The target is a bacterial rubredoxin-like domain-containing protein.

Target sequence: MNVYRCRICGDPYLGSDRPSHCPFCGAHAEHIVPAADYRPVPVGDLSKKSRENIERALELEVSNSTFYRGAAQVADNEEGQALFSALARIEAEHASVLCKILGISKPEELFEPGECSPSHKENLAESHKREGRAVQLYTRFLEETTEERVKQVLSAFIEIESDHLGMSE

Starting minibinder sequence: QVPAVLEELFREAGVELPFRDMWEKLNEDQQAKAFLVITDVLKFGEIDEVQEKRLMASLDPEQRKSVKKFLKELLKAVKEQRRQR

All structures and outcomes here were computed, by predicting each complex and scoring its interface, and none was measured.

## Round 1: position 5

The first mutation put asparagine in place of Val5, in the binder's first helix. The starting design had no reliable predicted placement on the target, so the valine had no known partners.

The variant scored below the start and was dropped. Its placement was also uncertain, leaving no contacts to explain the decline.

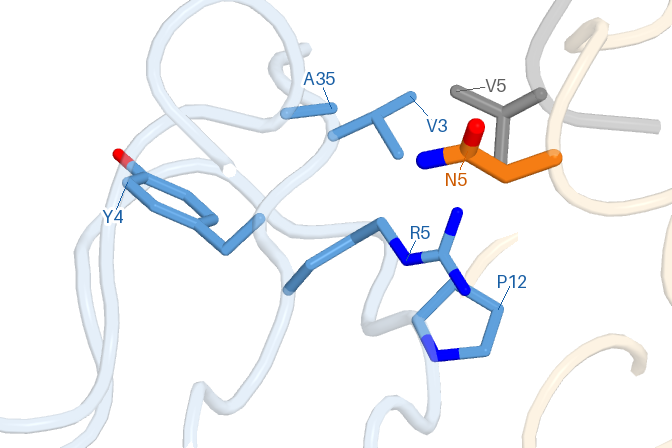
Asparagine in place of binder Val5, with target Val3, Arg5 and Pro12; in the close-ups, old side chains are gray, new ones orange and target residues blue. Here and below, any dashes link polar atoms that lie close in one sampled model; the discussion ignores those that don't recur across predictions.

## Round 2: positions 5, 28, 39 and 43

Leucine replaced Val5, while the third helix received methionine in place of Glu28, phenylalanine in place of Thr39 and tyrosine in place of Lys43. None of the old residues had assignable contacts.

Computed binding went down. The added hydrophobic surface did not give the binder a settled site, and no single mutation could be blamed.

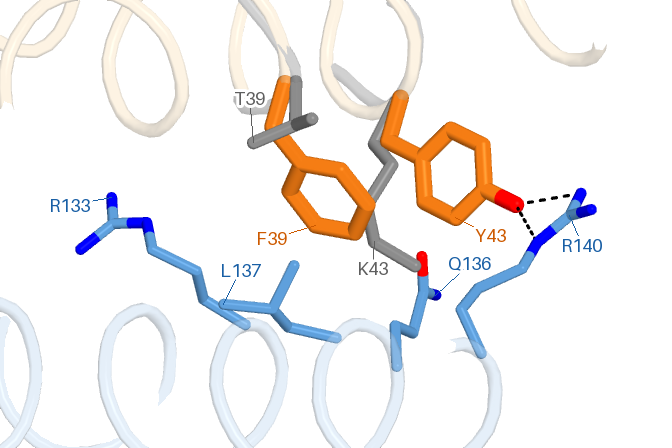
Tyrosine in place of binder Lys43 and phenylalanine in place of Thr39, with target Arg133, Gln136, Leu137 and Arg140, the old binder overlaid on the new pose.

## Round 3: positions 28, 39, 43 and 44

Still working from the unplaced starting design, this round put glutamine in place of both Glu28 and Thr39, glutamate in place of Lys43 and tyrosine in place of Phe44, all in the third helix.

The set was predicted to be deleterious. These more polar choices, including a charge reversal, also left the binding mode unresolved.

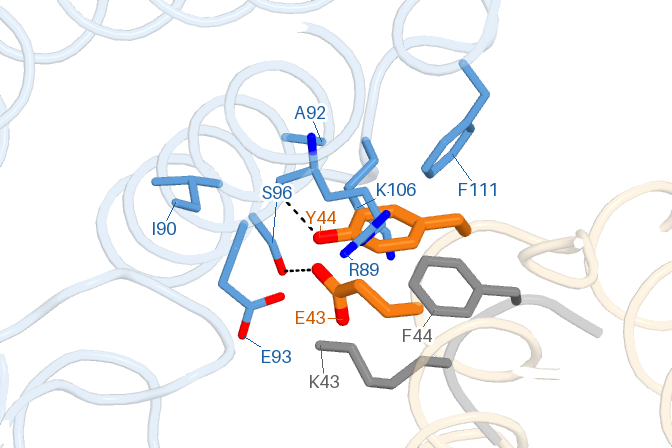
Glutamate in place of binder Lys43 and tyrosine in place of Phe44, with target residues including Arg89, Glu93, Lys106 and Phe111.

## Round 4: positions 9, 12, 28 and 31

The first helix took lysine in place of Leu9 and tyrosine in place of Glu12, and the third took methionine in place of Glu28 and asparagine in place of Gln31. What the original side chains touched was unknown.

This variant scored below the start. No trustworthy interface emerged to show why.

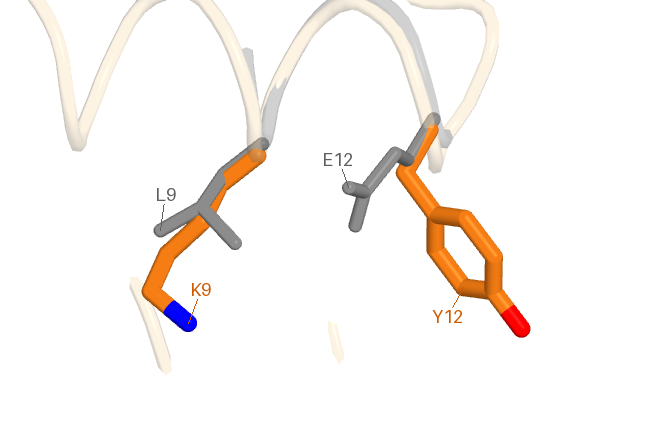
Lysine in place of binder Leu9 and tyrosine in place of Glu12, the old binder overlaid on the new pose, with no target residue close enough to draw.

## Round 5: positions 8 and 9

Aspartate went in place of Glu8 and methionine in place of Leu9, neighbors in the first helix with no established partners.

The pair was predicted to be neutral, and the start remained the running best. Both mutations roughly preserved the side chain's character, and the placement stayed uncertain.

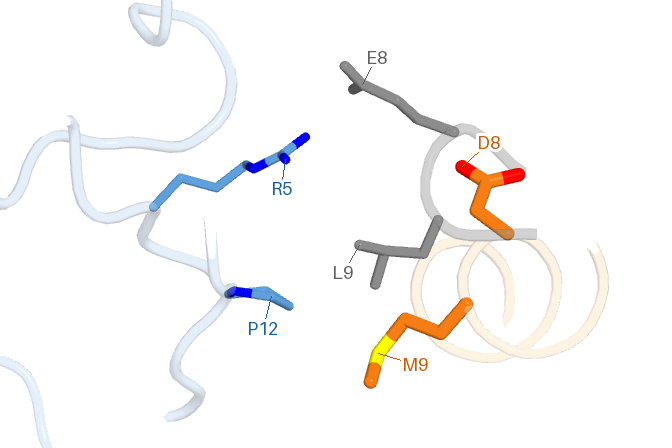
Methionine in place of binder Leu9 and aspartate in place of Glu8, with target Arg5 and Pro12.

## Round 6: position 43

Leucine in place of Lys43 was tried alone, removing a third-helix positive charge whose contacts could not be assigned.

Computed binding fell. The loss belonged to this one mutation, but with neither design reliably docked, its structural cause was unclear.

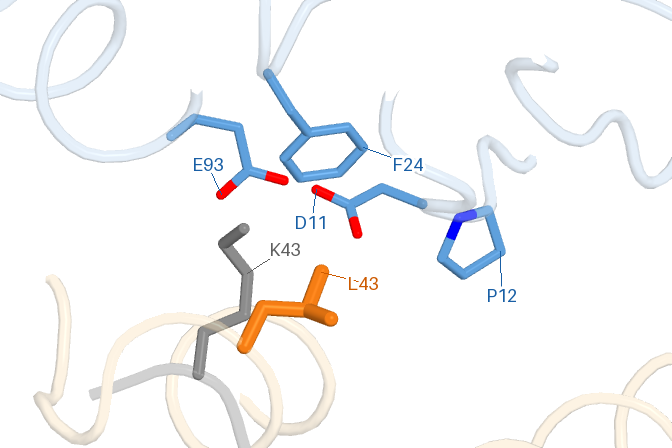
Leucine in place of binder Lys43, with target Asp11, Pro12, Phe24 and Glu93.

## Round 7: positions 36 and 77

Asparagine replaced Leu36 in the third helix, and glycine replaced Ala77 in the fifth. Neither original residue had a defined contact.

The variant scored above the start and became the running best. The binder now had a credible pose, yet neither new residue touched the target consistently. The effect may have been indirect, through how the helices sat together, and could not be credited to either mutation alone.

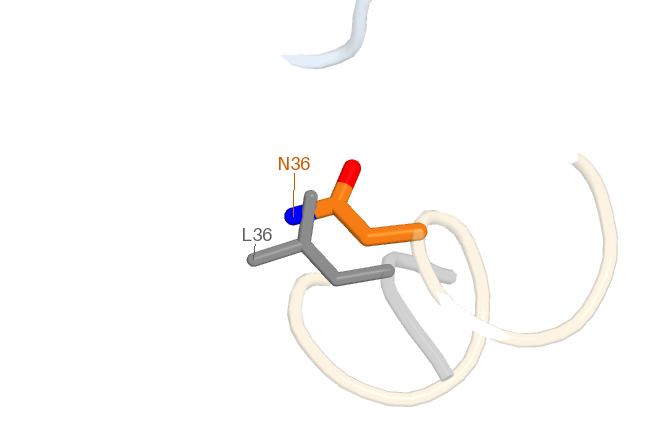
Asparagine in place of binder Leu36, with no target residue close enough to draw.

## Round 8: positions 12, 43 and 44

This round put valine in place of Glu12 and leucine in place of both Lys43 and Phe44. Binder Glu12 had formed a salt bridge with target Arg5. Lys43 had lain against target Asp11 and paired with both it and Glu93, while Phe44 had grazed target Arg89.

Computed binding dropped sharply, and the variant was discarded. The pose was no longer dependable. Aliphatic side chains cannot make salt bridges, so losing those charge pairs was a likely cause. That would fit round 6, although here the three mutations could not be separated.

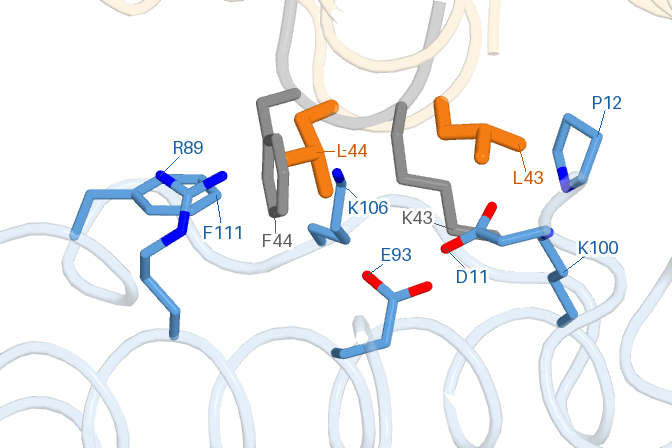
Leucine in place of binder Lys43 and Phe44, overlaid on the earlier design's pose, with target residues including Asp11, Arg89 and Glu93.

## Round 9: positions 9, 39 and 40

Glutamine went in place of Leu9, valine in place of Thr39 and threonine in place of Asp40. Leu9 and Thr39 had both rested on target Pro12, whereas Asp40 had no lasting contact.

The combination was predicted to be beneficial and was carried forward. Gln9 kept the Pro12 contact, Val39 packed against both Pro12 and target Phe24, and Thr40 brushed Phe24 and Arg89. Valine has threonine's shape with a methyl for the hydroxyl, which plausibly suited these nonpolar rings.

Elsewhere, binder Val2 moved from target Val3 to Leu14, binder Val5 reached Pro12, and binder Ala32 met target Met1. The Glu12 bridge to Arg5 and the Lys43 bridge to Glu93 disappeared, suggesting that neither was indispensable.

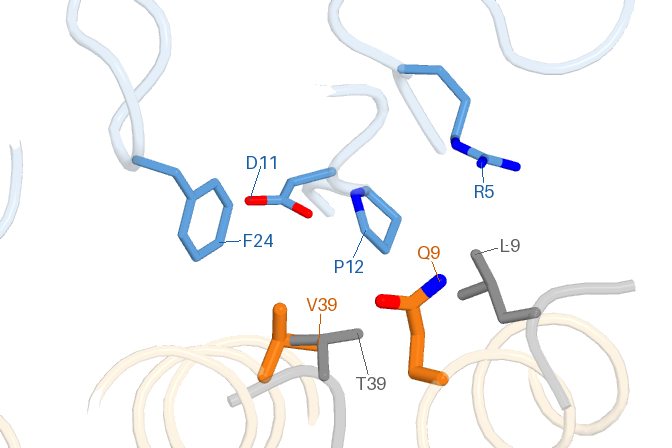
Valine in place of binder Thr39 and glutamine in place of Leu9, with target Arg5, Asp11, Pro12 and Phe24.

## Round 10: positions 39, 40, 44 and 82

Tryptophan replaced both Val39 and Thr40, glutamate replaced Phe44, and leucine replaced Arg82 in the fifth helix. On the target, Val39 had covered Pro12 and Phe24, Thr40 had skimmed Phe24 and Arg89, Phe44 had packed against Phe24, Arg89 and Glu93, and Arg82 had leaned on Phe111.

Computed binding was essentially unchanged, so the running best stood. The pose shifted. Trp39 retained the valine's partners and added packing and a hydrogen bond with target Asp11, while Trp40 spread across Phe24, Arg89, Glu93 and Phe111. Glu44 touched Phe111 and paired with target Lys106, but sat near the like charge of Glu93. Leu82 had no steady partner, and binder Val5 and Gln9 lost their hold on Pro12. The gains and losses appear to have canceled.

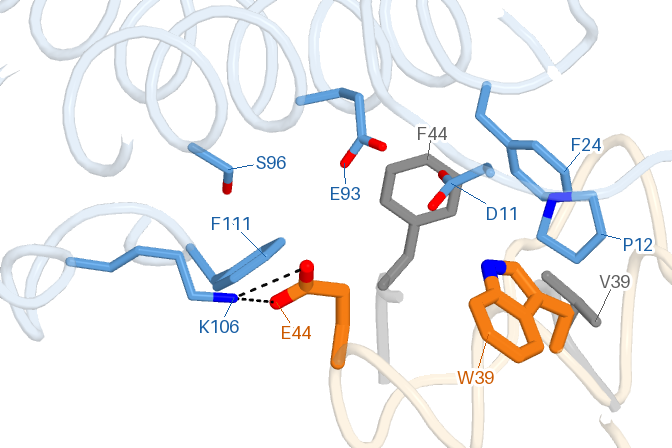
Glutamate in place of binder Phe44 and tryptophan in place of Val39, with target residues including Asp11, Pro12, Phe24, Glu93 and Lys106.

## Round 11: positions 49, 50, 53 and 58

The fourth helix received lysine in place of Glu49, arginine in place of both Val50 and Lys53, and alanine in place of Ser58. None of the old residues had touched the target steadily.

This design scored above the running best and replaced it. The only new contact at these positions was a light one between Arg50 and target Ala82. The helix had become more positive, which may have suited the nearby target Glu78 and Glu79, and alanine may have steadied the helix itself. The contacts alone did not explain the gain.

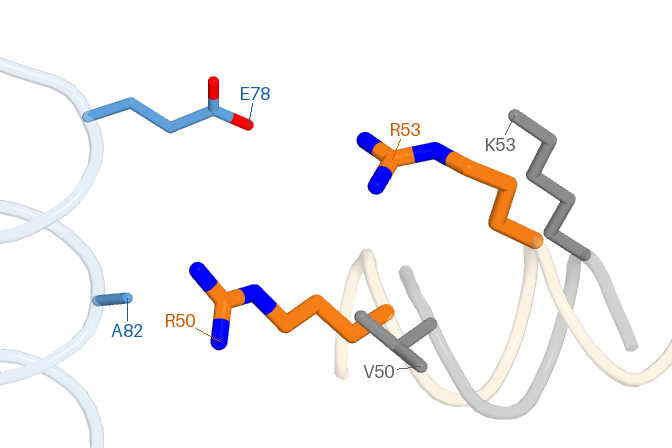
Arginine in place of binder Lys53 and Val50, with target Glu78 and Ala82.

## Round 12: position 40

Proline went in place of Thr40, a third-helix residue that had only glanced off target Phe24.

The variant scored far below the running best, even though Pro40 packed more fully against Phe24. Proline lacks the backbone amide hydrogen that a helix needs, so it probably strained this central binding helix at a cost the closer contact could not repay.

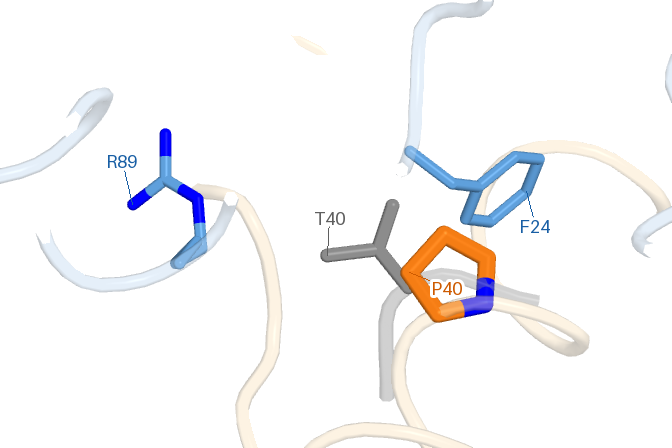
Proline in place of binder Thr40, with target Phe24 and Arg89.

## Round 13: position 37

Alanine was put in place of Val37, a third-helix position with no persistent target contact.

Computed binding went up, and the mutation was kept. Ala37 did not engage the target either, and binder Glu46 lost a salt bridge to target Arg69, so the contacts offered no explanation. Alanine favors helices more than the branched valine does, and it may have stabilized the binding helix.

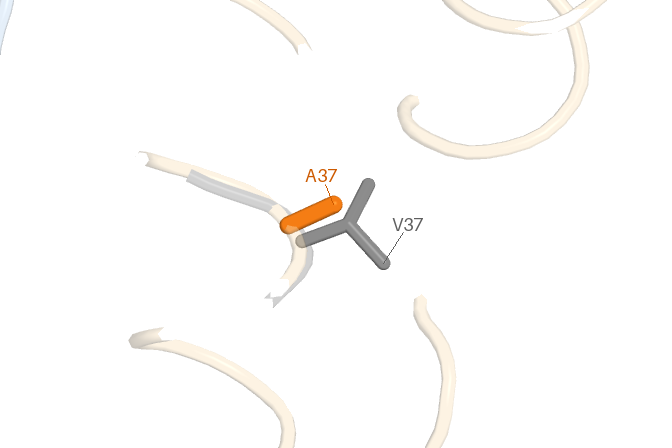
Alanine in place of binder Val37, with no target residue close enough to draw.

## Round 14: positions 29 and 36

Glutamate replaced Asp29, and leucine went in place of Asn36, restoring the starting residue. Asp29 had just reached target Met1. Asn36 had by now settled against target Tyr13 and hydrogen-bonded to the backbone of Leu14.

The pair was predicted to be beneficial and joined the running best. Glu29 still only grazed Met1, while Leu36 packed against target Pro23 and Phe24. The bridge from Glu46 to Arg69 returned, and Val39 left Pro12. Covering those nonpolar rings may have been worth more than the hydrogen bond, though leucine was not tested alone. Since removing it had been part of the gain in round 7, its value may have depended on the surrounding sequence.

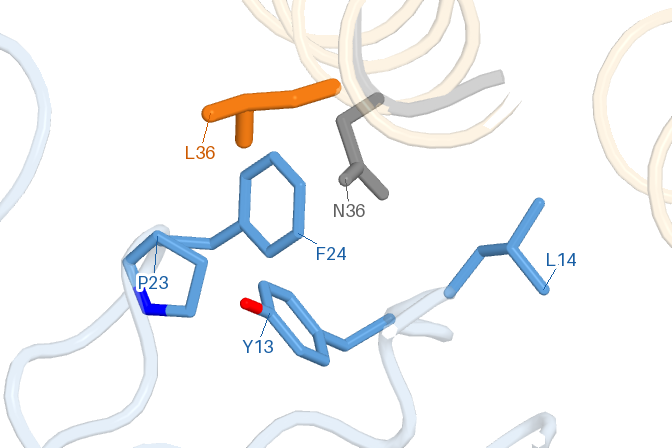
Leucine in place of binder Asn36, with target Tyr13, Leu14, Pro23 and Phe24.

## Round 15: positions 35 and 82

Leucine went in place of Phe35, which had lain across the target strand at Pro12, Tyr13 and Leu14. Lysine went in place of Arg82, which had packed on target Phe111.

Computed binding fell steeply. Leu35 kept the same partners, but Lys82 scarcely reached Phe111. Binder Ala32 left Met1 and Arg53 lost a salt bridge with target Glu78, while the first helix rearranged its contacts and binder Glu8 paired with target Arg5. Both mutations removed a flat group, an aromatic ring or a guanidinium, and either may have loosened the fit.

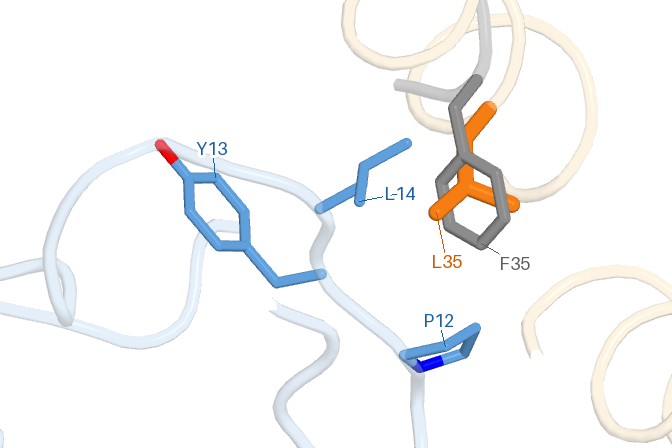
Leucine in place of binder Phe35, with target Pro12, Tyr13 and Leu14.

## Round 16: positions 46 and 82

Glutamine replaced Glu46, a loop residue that had formed salt bridges with target Arg69 and Arg89 and packed against the latter. Glutamate replaced Arg82, the partner of target Phe111.

The variant scored below the running best. Gln46 barely reached the two arginines, and Glu82 had no regular contact. A neutral amide cannot replace a carboxylate's charge pairing, which probably mattered, although losing the Phe111 contact may also have contributed.

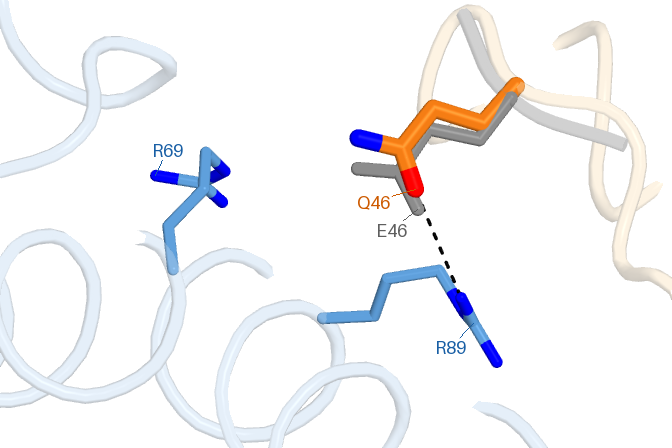
Glutamine in place of binder Glu46, with target Arg69 and Arg89.

## The overall best design

The design from round 14 was the overall best, scoring far above the start with a confidently predicted interface. It carried Gln9, Glu29, Ala37, Val39, Thr40, Lys49, Arg50, Arg53, Ala58 and Gly77, with position 36 back at leucine.

Final sequence: QVPAVLEEQFREAGVELPFRDMWEKLNEEQQAKAFLAIVTVLKFGEIDKRQERRLMAALDPEQRKSVKKFLKELLKGVKEQRRQR

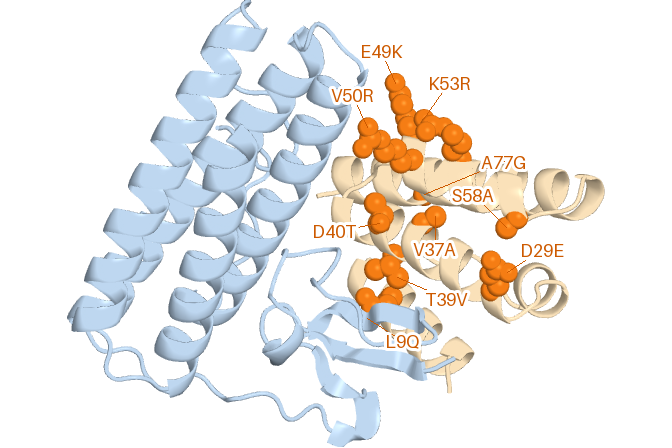
The whole final complex, with the target pale blue, the binder pale orange and side chains that differ from the start as orange spheres.

## What the predictions favor

The predictions favor a binder that covers the target's nonpolar patch, chiefly with its third helix. That means an aromatic Phe35 across target Pro12, Tyr13 and Leu14, aliphatic Leu36 on Pro23 and Phe24, Val39 on Phe24, and a small Ala32 against Met1 and Leu14. Binder Val2, Val5, Gln9, Trp23 and Glu28 extend the packing over the target's N-terminal residues and adjoining strand.

Around that patch, the models favor complementary charges: Lys43 for target Asp11, Glu46 for Arg69 and Arg89, Asp48 for Arg89, and Arg53 for Glu78. Binder Phe44 packs on target Arg89 and Glu93, Arg50 on Ala82, and Arg82 on Phe111. Most of these preferences rest on modelled contacts and grouped mutations.

The predictions also favor an intact third helix, with alanine over valine at 37 and no proline at 40. They argue against removing the charge at 43, shrinking Phe35 and Arg82 together, or neutralizing Glu46 while reversing the charge at 82. Tryptophans at 39 and 40, in the one combination tried, widened the contact without improving predicted binding.